# Minibinder interface review: a bacterial SCP2 domain-containing protein

The target is a bacterial SCP2 domain-containing protein.

Target sequence: MNLFDQLEGLSERMQKTLIANNLRTLKNDIENEVAGGALDNLLYLLLKAMSLLFVVNKDYRKNIKDFTASYAICSRDKKIDVSAVFKKVNVLFAQQDGMKAMDSLVENPTTTVTFKDGKAMADFLLSGNTDVIAGMLNNQLSVSGNLNYLFKFIYLLWLIPELLGINDFKELLKDHA

Starting binder sequence: NEQIRRIREDYVRQLRRAFRDFQRAMEEIRKALKRTGDLRRALERSRKTWQAIEARVDRITREYREALRRNS

The predicted pose of the binder on its target:
């Protein structure tokens, strides 16, 4: 059951409280995942945070105005299977642009991104200095569809640490990636 | 055949440069955010930077498709 299903039936105040509590928990979970060096769940945690950040931050949400797409992200070692589905969501008694995170692969995605493993995923999605195109040429990742979908996905991910107040995120990744 | 290969190599080169320029611009925005604490401004600059890169990649892709068509 995704978070938006959990919010259904709650008052606006209760929805805001639950969202704030979930973001706080996700920040801690992301920090712990990086510190522990277990990169297999990192992307899913970041996508859950992204989904809630679109709800609470209208400047971040503007990046996905009228954006409809589905991303399937997986790894060849089969330890990563996640999806991001960009579409209107119902939250805070309103319909707004948003994204739903899934811990499974959506069918018929707009874009599929396949990484060798969690380390390659972190290097190419989160490091900021990795040459994504070289990675594709060297079979460290593959992408179906328009590369603008991948670049947009990377852009949205790069904003999350700053939005969550995670200081020195890239430095933490270097210690364990 | 050789011309097609060159067209693909030019396309890849232009995409790599566009992505590197994007990465540099985003890092500069992040540095400014750390100095000023102005998250709203950083998000606005980031969105405009992304829009420019998106348009640039679309242009590169259109030029690539046209070059392939002219040499098919």
């Amino acid at each position: 059951m995704n978070l938006f299903d959990q919010l259904e039936g709650l008052s606006e105040r209760m929805q805001k409280t639950l969202i704030a509590n979930n973001l706080r928990t996700l920040k801690n979970d992301i920090e712990n995942e990086v510190a522990g060096g277990a990169l297999d769940n990192l992307l899913y945690l970041l996508l859950k945070a992204m989904s809630l950040l679109f709800v609470v931050n209208k400047d971040y949400r503007k990046n996905i105005k009228d954006f409809t797409a589905s991303y399937a992200i997986c790894s060849r070692d089969k330890k990563i299977d996640v999806s991001a589905v960009f579409k209107k969501v119902n939250v805070l008694f309103a319909q707004q642009d948003g994204m739903k995170a899934m811990d499974s692969l959506v069918e018929n995605p707009t874009t599929t991104v396949t990484f060798k493993d969690g380390k390659a995923m972190a290097d190419f999605l989160l490091s900021g200095n990795t040459d994504v195109i070289a990675g594709m040429l060297n079979n460290q990742l593959s992408v179906s569809g328009n590369l603008n979908y991948l670049f947009k996905f990377i852009y949205l991910l790069w904003l999350i640490p700053e939005l969550l107040g995670i200081n020195d995120f890239k430095e933490l990744l270097k210690d364990h990636a | 055949n050789e011309q097609i290969r060159r067209i693909r190599e030019d396309y890849v080169r232009q995409l790599r440069r566009a992505f590197r320029d994007f990465q540099r611009a985003m890092e500069e925005i992040r540095k400014a955010l750390k100095r000023t604490g102005d998250l709203r401004r950083a998000l606005e600059r980031s969105r405009k930077t992304w829009q420019a890169i998106e348009a640039r990649v679309d242009r590169i892709t259109r030029e690539y498709r046209e070059a392939l068509r002219r040499n098919s």

All structures, and the effect of every swap on binding, come from computational prediction rather than measurement.

## The hydrophobic patch around target Phe151

The first design makes the binder swaps Phe19Leu and Met26Tyr, and is a far poorer predicted binder than the starting sequence. In the binder's first helix, Phe19 originally rests against target Val132, Phe151 and Ile154, and Met26 against target Tyr155 and Trp158. With one side chain smaller and the other stiffer and bulkier, the binder has no reliable placement, so the starting sequence remains the running best.

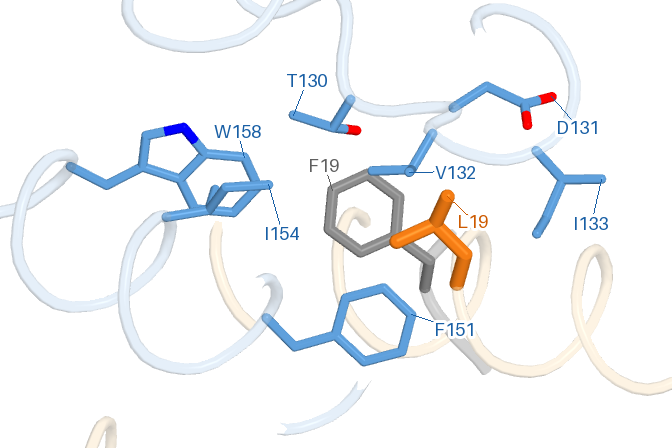
Phe19Leu beside target Val132, Phe151 and Ile154, with the old side chain gray, the new one orange and target residues blue. Here and below, any dashes link polar atoms that lie close in one sampled model; the description keeps to bonds found in a majority of the models.

Combining Phe19Leu with Arg40Lys and Ser46Gly greatly reduces predicted binding. Leu19 still meets target Val132 and Phe151 but no longer reaches Ile154. In the binder's second helix, Lys40 touches target Asp59 without arginine's salt bridge, and Gly46 nearly loses serine's contact with target Tyr155. Each swap thins the interface, so the cost may be shared.

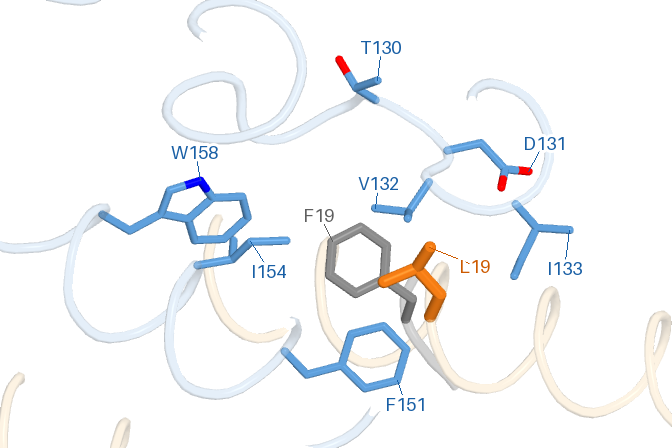
Phe19Leu with target Val132, Phe151, Ile154 and Trp158.

With Arg16Lys, Ser46Phe and Trp50Ile, the design is expected to be a much weaker binder. In the running best, Arg16 pairs with target Asp131 and leans on Ile133, while Trp50 covers target Phe151, Lys152 and Tyr155. Isoleucine offers less surface and Phe46 may crowd Tyr155, but the complex is too uncertain to show either effect.

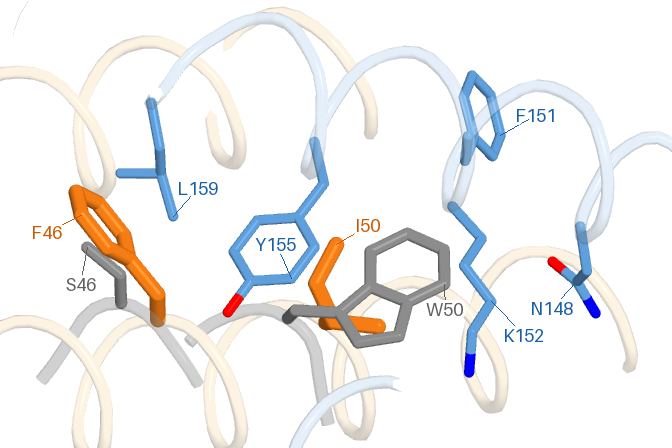
Trp50Ile and Ser46Phe near target Phe151, Lys152 and Tyr155.

Phe19Asn, Arg40Tyr and Val57Ser together give a far poorer predicted binder, with no dependable docking. Binder Phe19 and Val57 both contact target Phe151, and Val57 also meets Asn148. Small polar replacements probably cover that ring poorly, while tyrosine lacks the charge that pairs Arg40 with target Asp59.

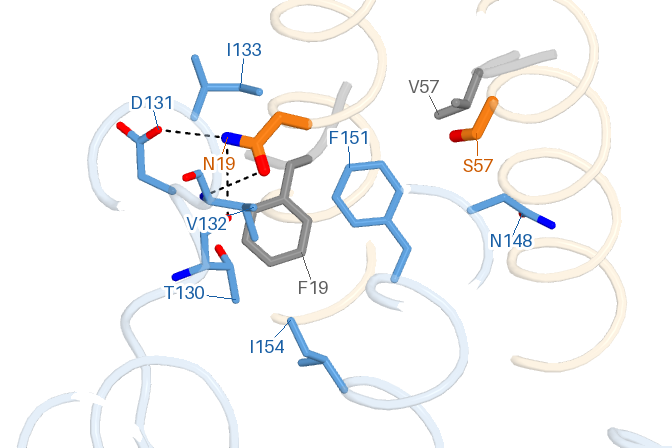
Phe19Asn and Val57Ser around target Val132, Asn148 and Phe151.

Predicted binding is also sharply reduced by Arg16Pro with Phe19Thr, and the new contacts cannot be trusted. Proline gives up the charge facing target Asp131 and can distort a helix. Threonine is probably too short to span target Val132, Phe151 and Ile154 as the phenyl ring does.

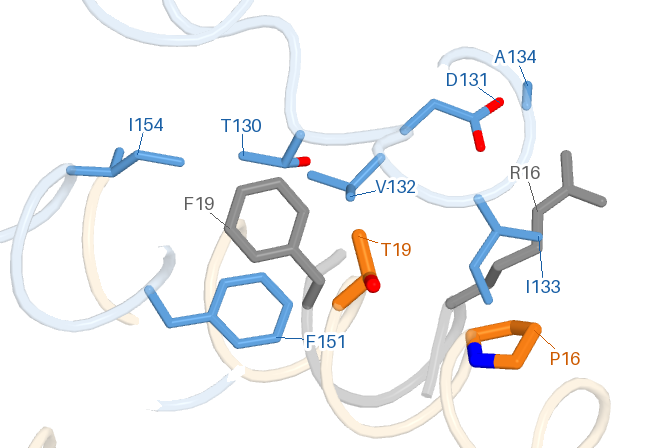
Phe19Thr and Arg16Pro near target Asp131, Val132, Ile133 and Phe151.

## Target Tyr155, Trp158 and the neighboring charges

A design carrying Gln23Gly, Arg40Ile and Arg47Ile is expected to bind much more weakly. Glycine cannot reproduce Gln23's side-chain contacts, which involve the backbone of target Gly128 and the side of Trp158, and isoleucine cannot form a salt bridge with target Asp59. Binder Arg47 lies along target Lys62 and Asn63, despite sharing the lysine's charge. Any benefit from removing that repulsion is hidden in a design with no settled binding position.

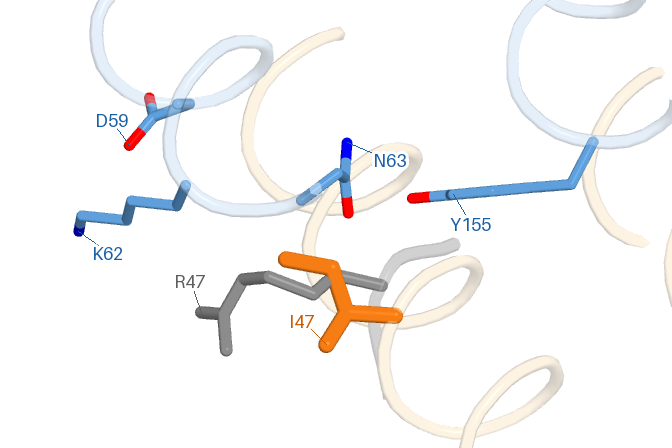
Arg47Ile with target Asp59, Lys62, Asn63 and Tyr155.

Val12Ile, Lys34Arg and Trp50Phe yield a better predicted binder, and all three carry forward in the new running best. Ile12 settles against target Leu137, which valine only grazes. Arg34 forms a salt bridge with target Glu162, replacing lysine's with Asp168. Phe50 retains the contacts with target Phe151, Lys152 and Tyr155, suggesting that a phenyl ring is large enough. Binder Ser46 also gains a backbone hydrogen bond with Tyr155. No single swap can be credited.

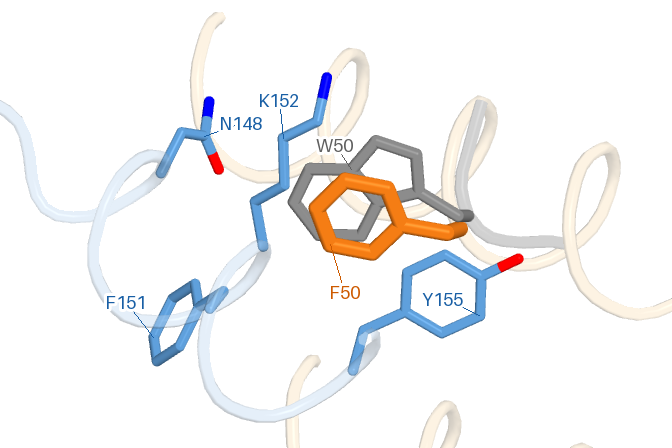
Trp50Phe against target Phe151, Lys152 and Tyr155.

After Arg30Ala, Leu39Tyr and Ser46Leu, predicted binding is greatly reduced from this running best. Alanine loses Arg30's salt bridge with target Glu162 and its hydrogen bond to the backbone of Trp158. Leu46 reaches target Leu159 but forfeits the hydrogen bond with Tyr155. Tyr39 stays against target Leu163 and adds a hydrogen bond to the Glu162 backbone, apparently too little compensation. Binder Phe22 and Gln23 also come away from Trp158.

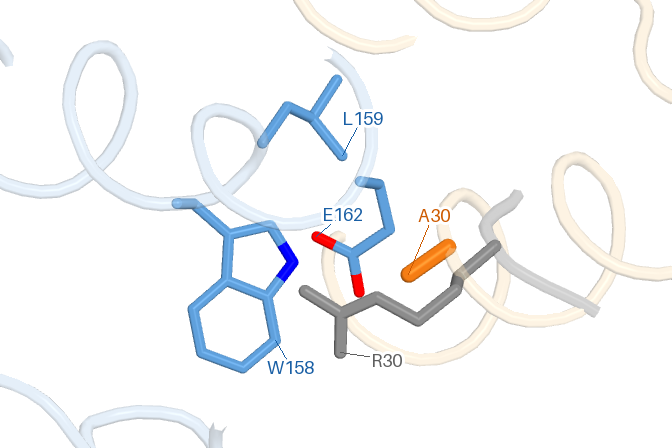
Arg30Ala beside target Trp158, Leu159 and Glu162.

The pair Phe22Trp and Arg40Tyr makes a much poorer predicted binder. Where Phe22 meets target Tyr155 and Trp158, the larger indole leaves Trp158 and lies against Phe151, Ile154 and Tyr155. Binder Phe19 loses Ile154, suggesting that the rings compete for space. Tyr40 touches target Asp59 but cannot pair with its charge.

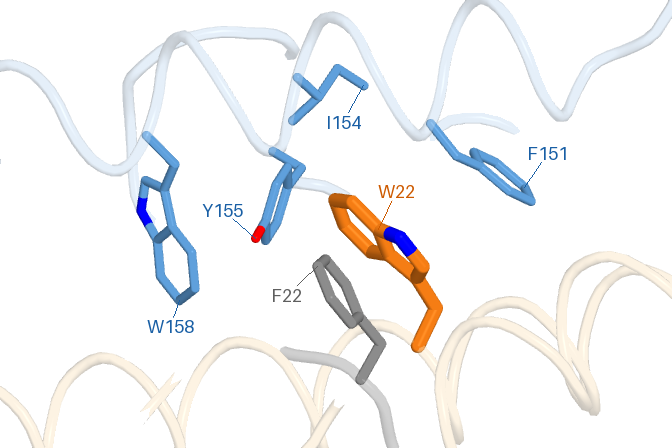
Phe22Trp among target Phe151, Ile154, Tyr155 and Trp158.

## Along the two binder helices

Arg16Pro with Val57Leu is expected to be a far weaker binder. Pro16 remains beside target Ile133, but the Asp131 salt bridge is gone and nearby binder Ile12 leaves target Leu137. Leu57 keeps target Phe151 while losing Asn148, so the longer side chain seems to fit differently rather than cover more.

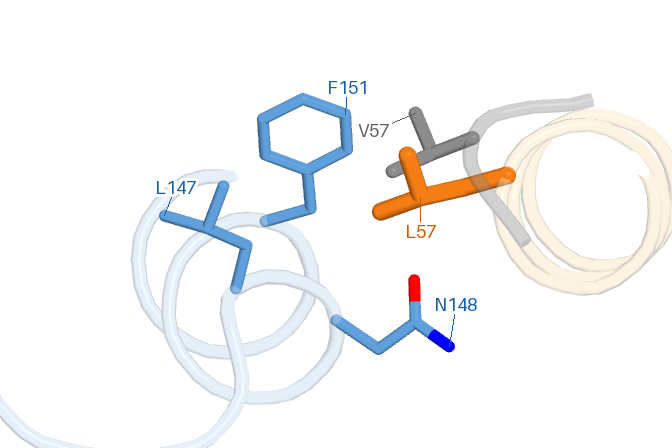
Val57Leu near target Leu147, Asn148 and Phe151.

Swapping in Met26Leu, Ser46Val and Phe50Met cuts predicted binding severely and leaves the binder's position uncertain. All three original side chains contact target Tyr155. Branched replacements at binder positions 26 and 46 may fit poorly around it, and methionine lacks the flat face of Phe50. Keeping a site hydrophobic may not be enough when its shape changes.

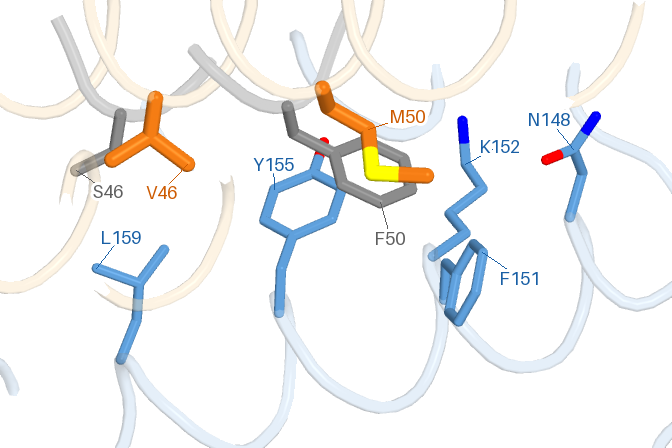
Phe50Met and Ser46Val around target Phe151, Lys152 and Tyr155.

Arg34Lys and Leu43Tyr produce a far poorer predicted binder. The restored lysine only brushes target Glu162, and both its salt bridge and that of binder Arg30 disappear. Tyr43 keeps leucine's contacts with target Asp59 and Leu163 but loses Leu159. Binder Ser46 also loses its hydrogen bond with target Tyr155, so the bulky ring may be displacing the second helix.

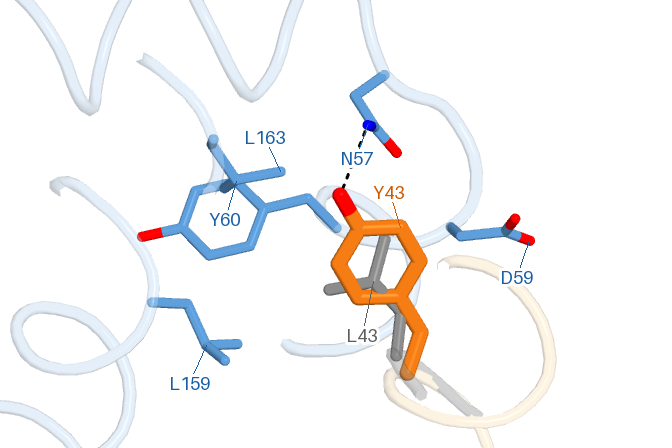
Leu43Tyr with target Asp59, Tyr60, Leu159 and Leu163.

Predicted binding is much reduced with Glu27Lys, Arg47Leu and Phe50His. Lys27 gains a hydrogen bond to target Asn129, where glutamate only skims Trp158. Leu47 removes both the repulsion and the contact with target Lys62, retaining Asn63 and the backbone hydrogen bond with Tyr155. The smaller, more polar His50 loses target Phe151, and binder Arg40 loses its salt bridge with Asp59. These losses plausibly outweigh the gains.

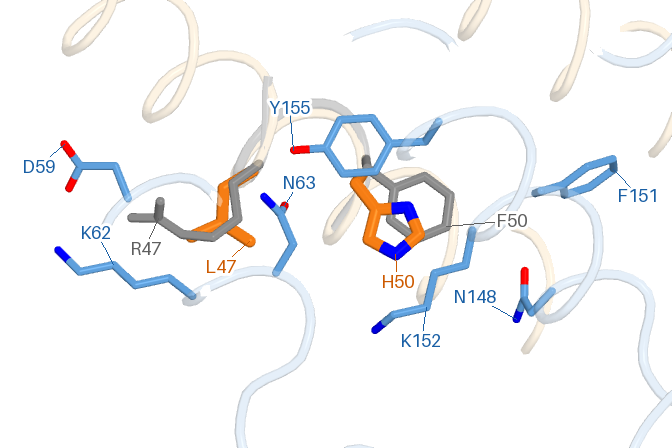
Arg47Leu and Phe50His near target Lys62, Asn63, Phe151 and Tyr155.

## The interface rim, from target Leu137 to Glu162

The design with Arg8Lys, Arg16Tyr and Glu54Leu is expected to bind far more weakly. Lys8 gives up only a marginal contact with target Leu137. Tyr16 lies against target Asp131 and Ile133 without a salt bridge, and Leu54 touches target Asn148 without glutamate's backbone hydrogen bond. Binder Ile12 and Val57 also lose contacts. Simple packing seems a poor substitute for the polar pairings.

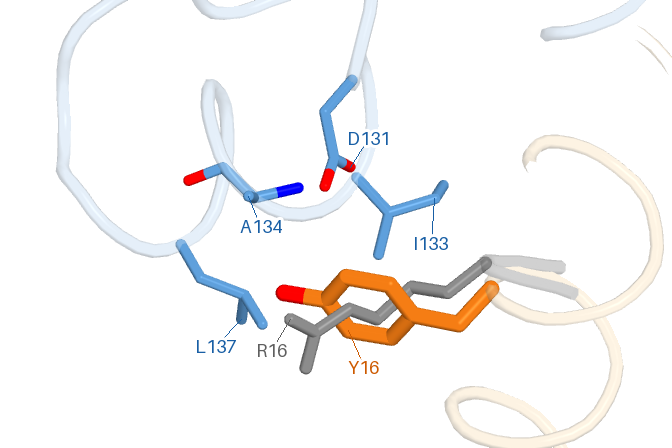
Arg16Tyr beside target Asp131, Ile133 and Leu137.

Leu39Lys together with Ile53Phe improves predicted binding, and both join the running best. Phe53 reaches target Phe151, whereas isoleucine has no lasting target contact. Lys39 gives up leucine's packing against target Leu163 and only skirts it and Glu162, while binder Arg34 gains a hydrogen bond to the backbone of target Asn167. The added aromatic contact is a plausible cause, but neither swap is tested alone.

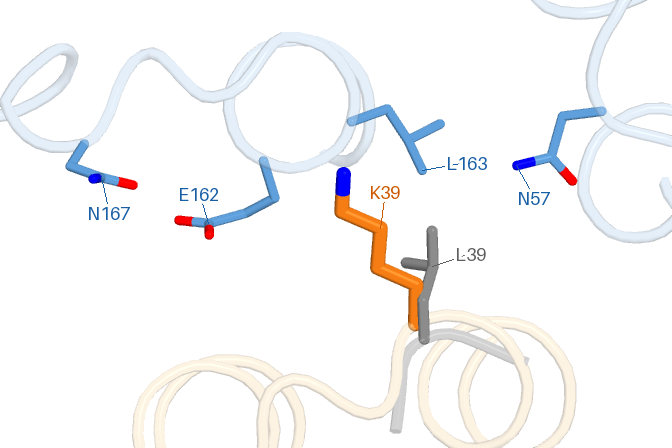
Leu39Lys near target Glu162, Leu163 and Asn167.

With Asp10Glu, Leu33Ser and Ala55Lys, predicted binding is essentially unchanged, and the running best stands. Binder positions 10 and 55 make no persistent target contact before or after. Ser33 drops leucine's contact with target Glu162, which appears dispensable in this combination.

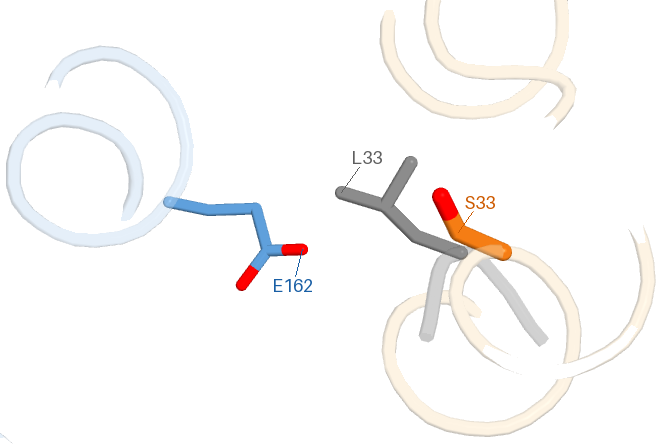
Leu33Ser beside target Glu162.

## The interface as a whole

The best design overall carries Val12Ile, Lys34Arg, Leu39Lys, Trp50Phe and Ile53Phe. It is a far better predicted binder than the starting sequence, and its interface is modelled with confidence.

Final binder sequence: NEQIRRIREDYIRQLRRAFRDFQRAMEEIRKALRRTGDKRRALERSRKTFQAFEARVDRITREYREALRRNS

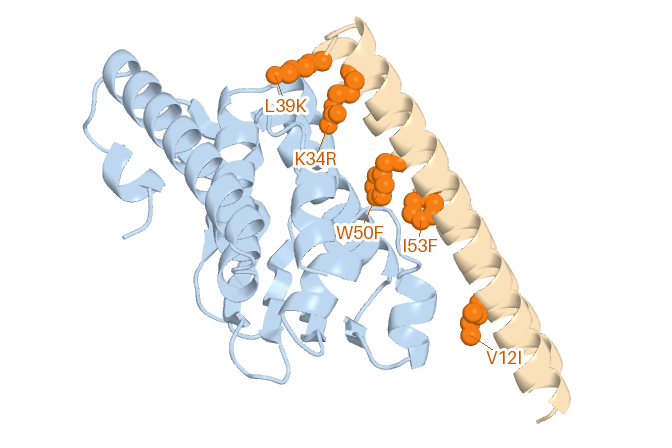
The final complex, with the target pale blue, the binder pale orange and side chains that differ from the start as orange spheres.

The predictions favor close hydrophobic coverage of target Phe151, Tyr155 and Trp158. Binder Phe19, Phe50, Phe53 and Val57 surround Phe151, while Phe22 and Met26 meet both Tyr155 and Trp158. Small, polar Ser46 fits beside Tyr155, Leu43 meets target Tyr60 and Leu163, and Ile12 extends the contact to target Leu137.

Around this core, the predictions favor arginines facing acidic groups: binder Arg16 with target Asp131, Arg30 and Arg34 with Glu162, and Arg40 with Asp59. Binder Gln23 hydrogen-bonds to the target backbone at Gly128 and Thr130, Glu27 pairs with target Lys170, and Glu54 and Asp58 meet target Asn148. Arg47 is tolerated despite the neighboring target Lys62. Binder positions 10, 33 and 55 look permissive, and position 39 accepts lysine.

Because every design combines swaps, the cautions about individual positions are inferences. The predictions argue against smaller or polar replacements for Phe19, anything tried at position 50 other than phenylalanine or tryptophan, extra bulk at positions 22 and 43, and glycine or hydrophobic residues at 46. They also disfavor proline at position 16 and replacing the salt-bridging arginines, even with lysine.